The target is the bacterial small ribosomal subunit protein bS20.

Target sequence: MPNSVSAKKSLRQNLRRRARNRSQRSSLRTVVKKVRLAVAAGEAEEARKLLRAATKRLDQAATKKLIHKNKAARTKSRLARLVNAGSAE

Starting minibinder sequence: SIEDLPPAERERAEARLEDIRIALELRRAGAQRLREMGREVRRLAREGDLDAARRLARRLRRRRRNLRRAIRIAEADIQD

Structure prediction before any mutation:
């Protein structure tokens, strides 16, 4: 049976990790939402700038396994299509 | 509940919900922006700044077309 000090340390570290991951995923969702809001506002240049930033954040998140690479790829593709549609002349 | 689904089905359900949120955000925020621009076009026209009103009205029509296209794309993704 493992001692209670080791089990408590492991639990505390897991709780900190989970909280950090939730915060990072929330930050990522905010960056993605800003792209969509810029498209809705008709801000073509801002939407393209935000798309570049969101693409970088999605790639980084997939590399760190914060999100699955398939989710990152799908999100990037859908954001790019929305930005292109919203900025058509 | 969505949390009780197998991992692959859960991921698909979560993606569908996200696509619904995207379409709703575009409709809600886009409609609000178009209303704000429409009010500004009318304000400029009332004040006699007809060139500015016409320029903004052209921009408004273009943004309405682009928003409508983006919404169609987002709604098609829901069915995917």
């Amino acid at each position: 049976m493992p001692n209670s000090v080791s089990a408590k340390k492991s639990l505390r570290q897991n709780l900190r990790r989970r909280a950090r991951n939730r915060s990072q995923r929330s930050s990522l969702r905010t960056v993605v939402k800003k792209v969509r809001l810029a498209v809705a506002a008709g801000e073509a240049e801002e939407a393209r700038k935000l798309l570049r930033a969101a693409t970088k954040r999605l790639d980084q998140a997939a590399t760190k396994k914060l999100i699955h690479k398939n989710k990152a790829a799908r999100t990037k593709s859908r954001l790019a299509r929305l930005v292109n549609a919203g900025s058509a002349e | 509940s969505i949390e009780d689904l197998p991992p692959a089905e859960r991921e698909r359900a979560e993606a569908r919900l996200e696509d619904i949120r995207i379409a709703l955000e575009l409709r809600r925020a886009g409609a609000q922006r178009l209303r704000e621009m429409g009010r500004e076009v009318r304000r400029l026209a009332r004040e006699g700044d007809l060139d500015a009103a016409r320029r903004l009205a052209r921009r408004l029509r273009r943004r309405r077309r682009n928003l409508r296209r983006a919404i169609r794309i987002a709604e098609a993704d829901i069915q995917d």

All structures and outcomes here come from computation rather than laboratory measurement.

The first candidate changes A to E at position 8, in the binder's first helix, where alanine has no steady target contact. According to the prediction, it binds about as well as the starting design, which remains the incumbent. Glutamate also finds no lasting partner, probably because it lies too far from the target.

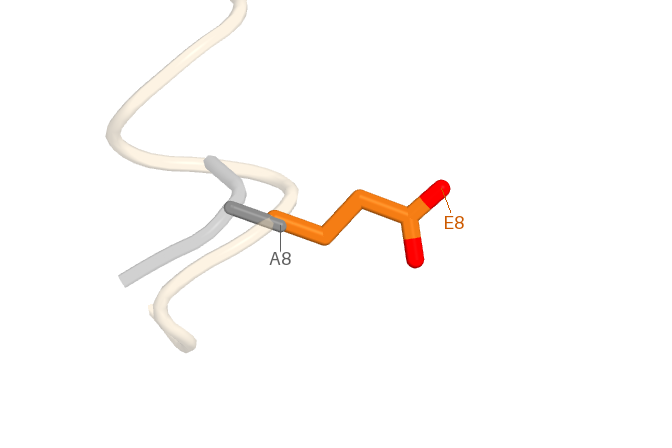
A to E at position 8, with the old side chain gray and the new one orange; target residues, blue in close-ups, are too distant to appear. Only one of the repeated predictions is pictured each time, with dashes for its possible hydrogen bonds; the discussion ignores those that don't recur across predictions.

The next edits are G to D at position 30, which grazes target A40, and N to T at position 66, in the second helix, where asparagine hydrogen-bonds to the backbone of target G86 and A88. Together they yield a far looser predicted binder, with no reliable placement on the target. Aspartate may crowd the interface, or threonine may miss the backbone bonds.

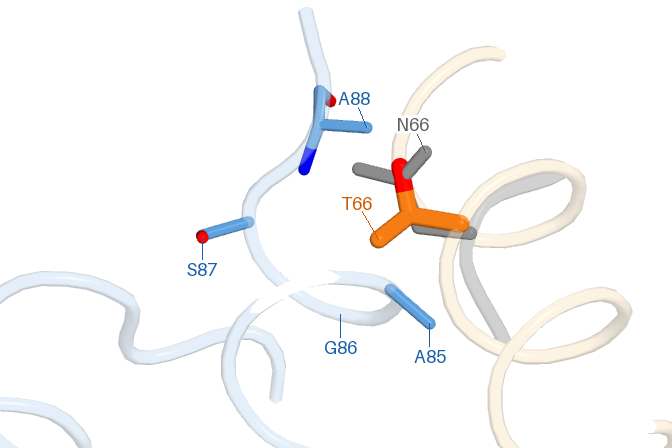
N to T at position 66, overlaid on the incumbent's pose beside target A85 to A88.

Two second-helix edits follow: L to V at position 67, which brushes target A40, and R to I at position 69, which rests on target A85. Judged against the incumbent, they confer greatly diminished predicted binding. No convincing complex emerges. Both replacements are shorter and beta-branched, which could cost reach and helix stability.

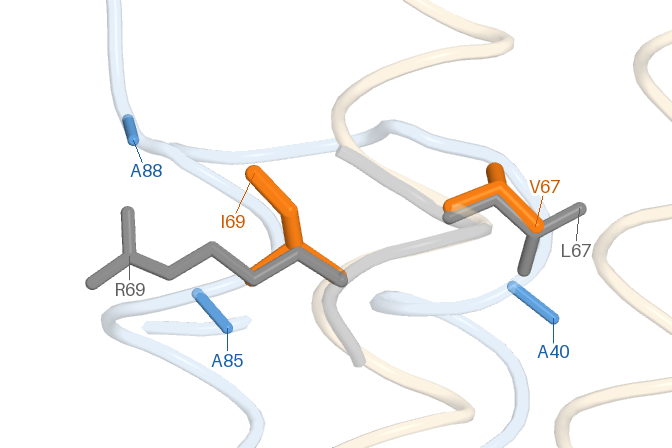
L to V at position 67 and R to I at position 69, overlaid on the incumbent's pose near target A40, A85 and A88.

Another candidate combines R to I at position 33 with I to W at position 73. The arginine touches target A41 and pairs with E43, while the original isoleucine lies against target R81 and L82. This variant is predicted to bind worse, and its placement is uncertain. Tryptophan's bulk may be responsible, though neither edit is tested alone.

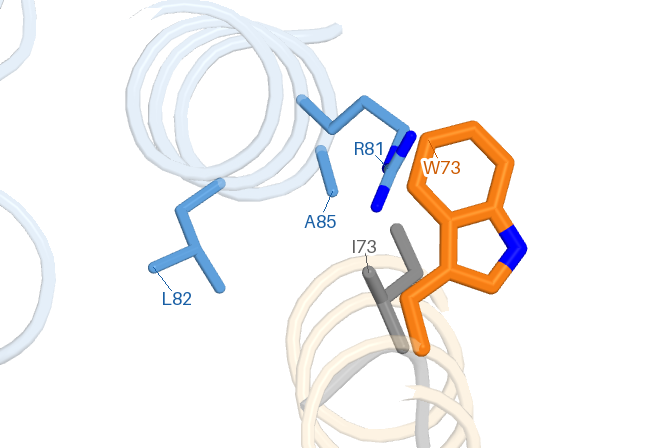
I to W at position 73, with target R81, L82 and A85.

Next comes I to V at position 22, a first-helix site lying against target R36. This edit yields a far tighter predicted binder and is carried forward. Valine keeps that contact, while binder R69 gains a hydrogen bond to the backbone of target A85 and binder L26 loses its packing against target V39. Removing one methyl group may let the helices settle more favorably.

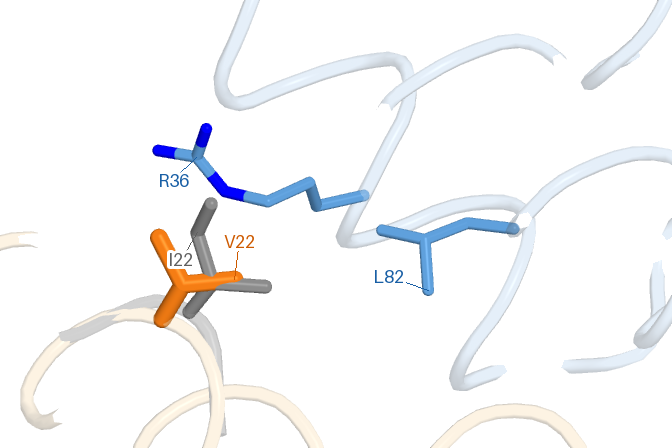
I to V at position 22, with target R36 and L82.

One turn along, L to F at position 26 replaces a leucine nestled against target A40 and L82. Relative to the incumbent, it confers much weaker predicted binding, with no dependable bound arrangement. The rigid aromatic ring probably needs more room than this site offers.

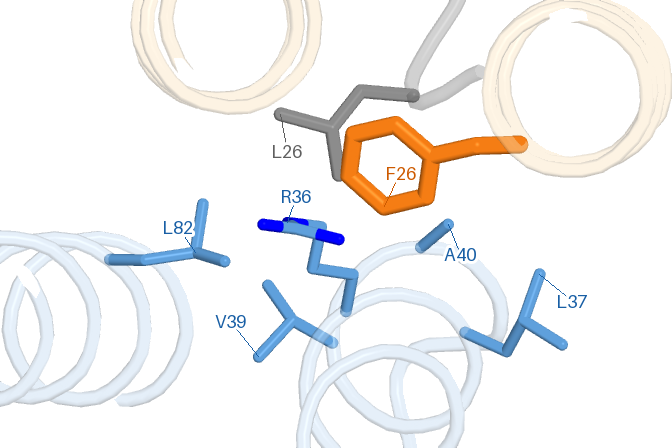
L to F at position 26, with target R36, L37, V39, A40 and L82.

The next candidate makes I to Q at position 73 and D to F at position 77. The isoleucine contacts target R81 and L82, and the aspartate forms salt bridges with target R78 and R81. According to the prediction, this variant binds better, and it becomes the incumbent. Glutamine keeps isoleucine's partners and adds target A85, while phenylalanine lies across target R78, R81 and L82. Binder N66 loses its hydrogen bond to target G86. Arginine offers a hydrocarbon stem and a flat face, so ring packing may outweigh the lost bridges, but the gain belongs to the pair.

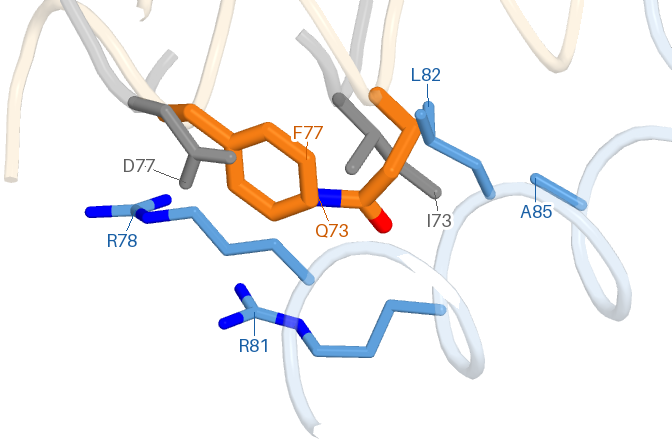
I to Q at position 73 and D to F at position 77, with target R78, R81, L82 and A85.

A to T at position 15 is then paired with A to L at position 74. Binder A15 makes a backbone hydrogen bond to target R74, and binder A74 skims target L82. The edits yield a much looser modelled binder. Leucine packs against target L82, but threonine only brushes target R74 and R78. Binder D19 loses its bridge to target R74, and binder E25 loses target K33 and R36, although binder E18 picks up the latter. The added bulk may displace the first helix.

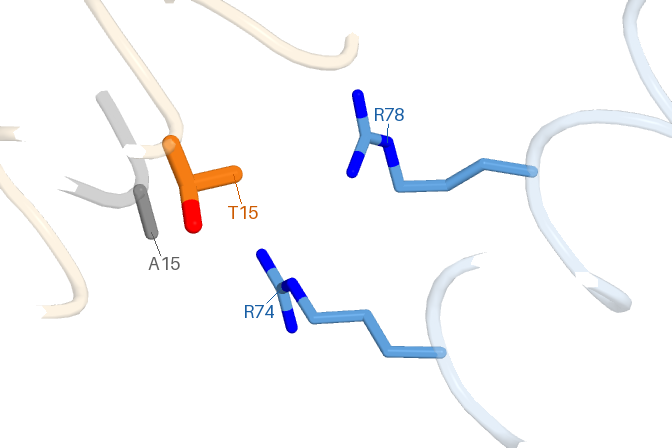
A to T at position 15, with target R74 and R78.

R to T at position 33 comes with A to W at position 70. The arginine contacts target A41 and E43, while the alanine lightly touches target V39, L82, A85 and G86. Against the incumbent, the pair confers sharply diminished predicted binding, without a trustworthy placement. An alanine with so many neighbors probably leaves no space for tryptophan.

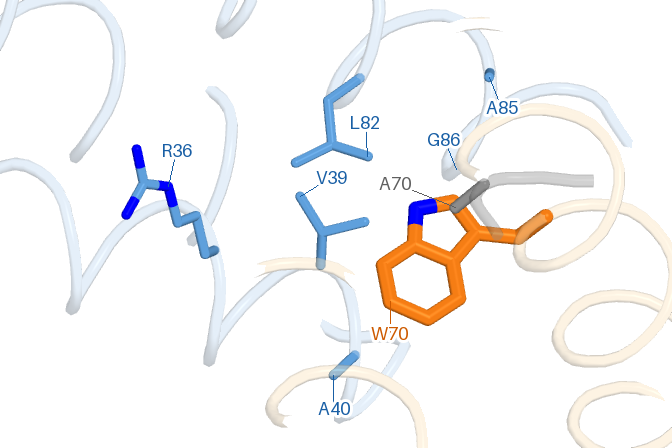
A to W at position 70, with target R36, V39, A40, L82, A85 and G86.

E to K at position 18, currently without a steady partner, accompanies A to L at position 74, beside target L82. The prediction has this variant binding far worse, with no settled pose. Lysine may be repelled by the positively charged target, but the leucine, common to two much poorer candidates, is also suspect.

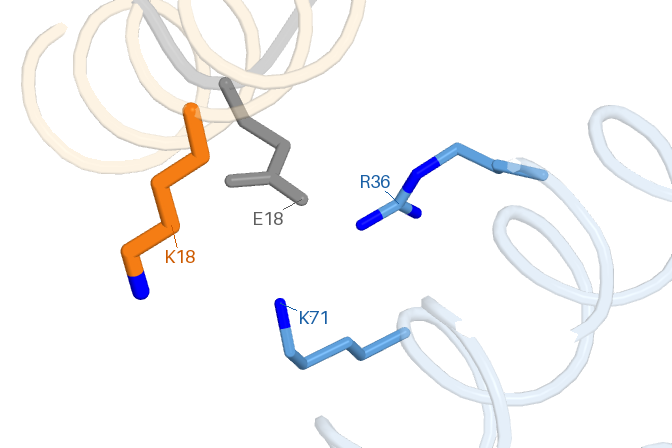
E to K at position 18, overlaid on the incumbent's pose near target R36 and K71.

The following edits are A to Q at position 15, whose backbone bonds to target R74, and D to E at position 19, which bridges to target R74 and R78. They yield a binder predicted to be roughly equivalent, so the incumbent stays. Glutamine grazes both arginines, glutamate packs and pairs with target R78 alone, and binder L26 loses target R36. Retaining the negative charge may soften these changes.

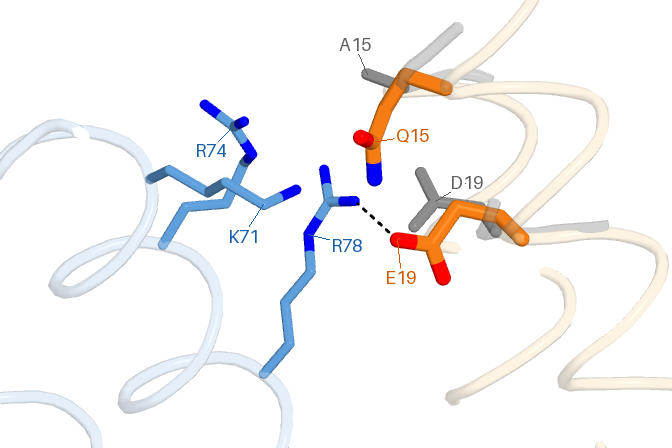
A to Q at position 15 and D to E at position 19, with target K71, R74 and R78.

V to Y at position 22 and L to Y at position 67 replace residues resting on target R36 and A40, respectively. Judged against the incumbent, they confer far poorer predicted binding, and the complex is ill-defined. Crowding at position 22 would fit the preference for valine over isoleucine, though either tyrosine could contribute.

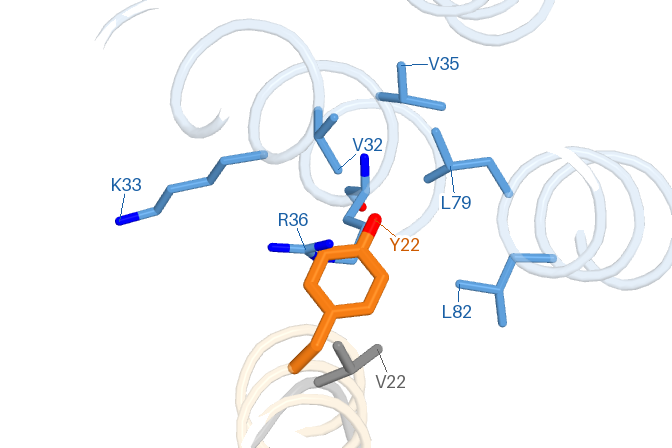
V to Y at position 22, overlaid on the incumbent's pose among target V32, K33, V35, R36, L79 and L82.

G to Y at position 30 alters the glycine that skims target A40. This variant is predicted to bind far worse and cannot be placed reliably. The helix probably passes too close to the target to admit a large side chain.

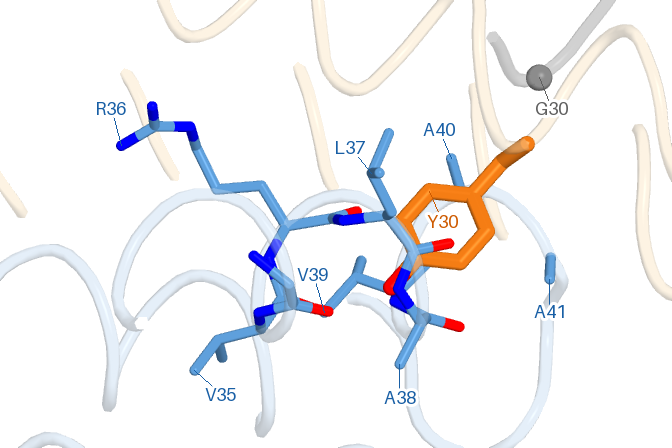
G to Y at position 30, overlaid on the incumbent's pose along target K34 to A41.

G to H at position 30, beside target A40, is combined with N to S at position 66, which rests on target G86. The result is a far looser predicted binder with no clear docking arrangement. Crowding would explain all three glycine replacements, although serine may also sacrifice packing.

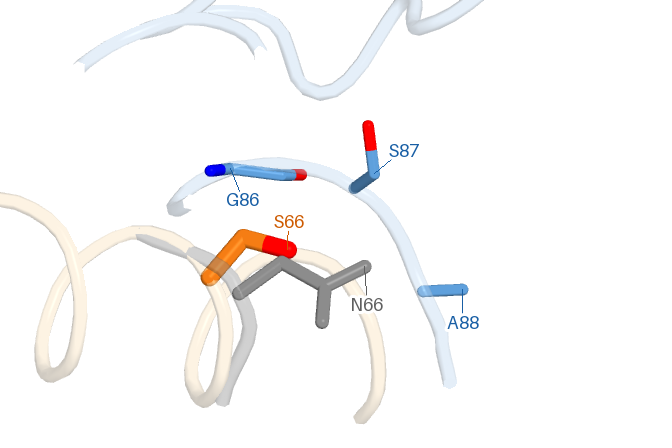
N to S at position 66, overlaid on the incumbent's pose near target G86, S87 and A88.

E to W at position 25 replaces a glutamate that leans on target K33 and bridges to target R36. The edit confers essentially no change in predicted binding and is not kept. Tryptophan covers target R36, L37 and A40, and binder E18 and R63 gain bridges to target R36 and E43, respectively. Binder V22 and L26 lose packing, however, so gains and losses may cancel.

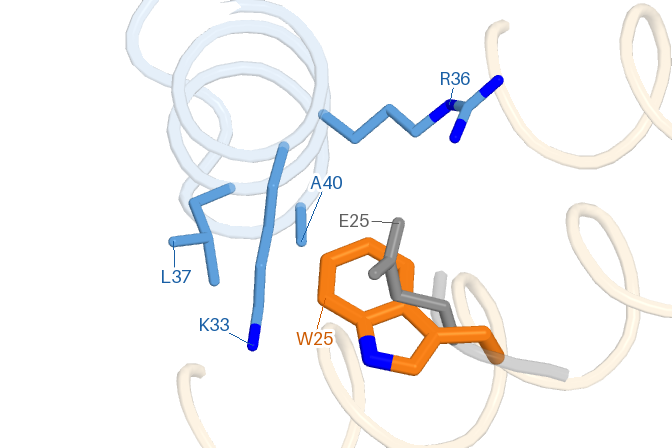
E to W at position 25, with target K33, R36, L37 and A40.

R to H at position 33 is joined by R to L at position 63. The first arginine contacts target A41 and bridges to E43; the second bonds to the backbone of target A41 and rests on G42. According to the prediction, this variant binds better, and both edits are kept. Histidine lies against target A40 and A41, leucine grazes target A40 to G42, and binder F77 gains a backbone hydrogen bond to target R78. This small, uncharged patch may prefer less charged neighbors, though neither edit's share is isolated.

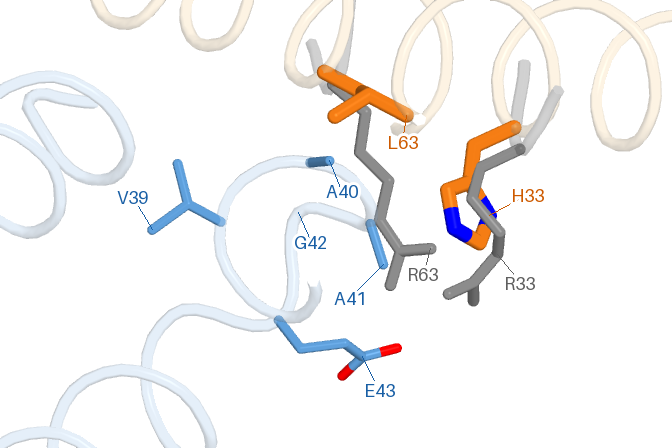
R to H at position 33 and R to L at position 63, with target V39 to E43.

The best design overall carries V22, H33, L63, Q73 and F77, and is predicted to bind far better than the start, with a confidently modelled interface.

Final sequence: SIEDLPPAERERAEARLEDIRVALELRRAGAQHLREMGREVRRLAREGDLDAARRLARRLRRLRRNLRRAIRQAEAFIQD

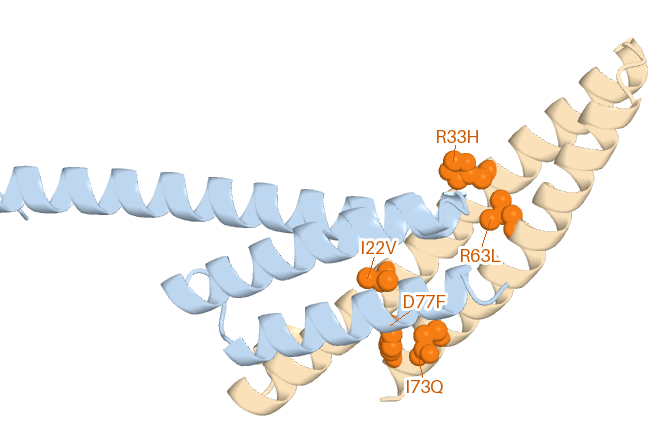
The final complex, with the target pale blue, the binder pale orange and side chains that differ from the start as orange spheres.

Against this target, the predictions favor compact side chains around target R36, A40 and L82: on the binder, valine at 22, leucine at 26, glycine at 30 and probably alanine at 70 and 74. Acidic binder residues at 18, 19 and 25 meet the target's lysines and arginines, although position 25 also accepts tryptophan. Binder N66 and R69 supply hydrogen bonds to the backbone of target G86 and A85. Salt bridges are not all essential, since the binder pairs Q73 with F77 and H33 with L63 are each favored despite giving some up. The predictions argue against large rings at positions 26 and 30 and, on the less certain evidence of paired edits, against bulk at 22, 70 and 74 or shorter side chains at 66, 67 and 69.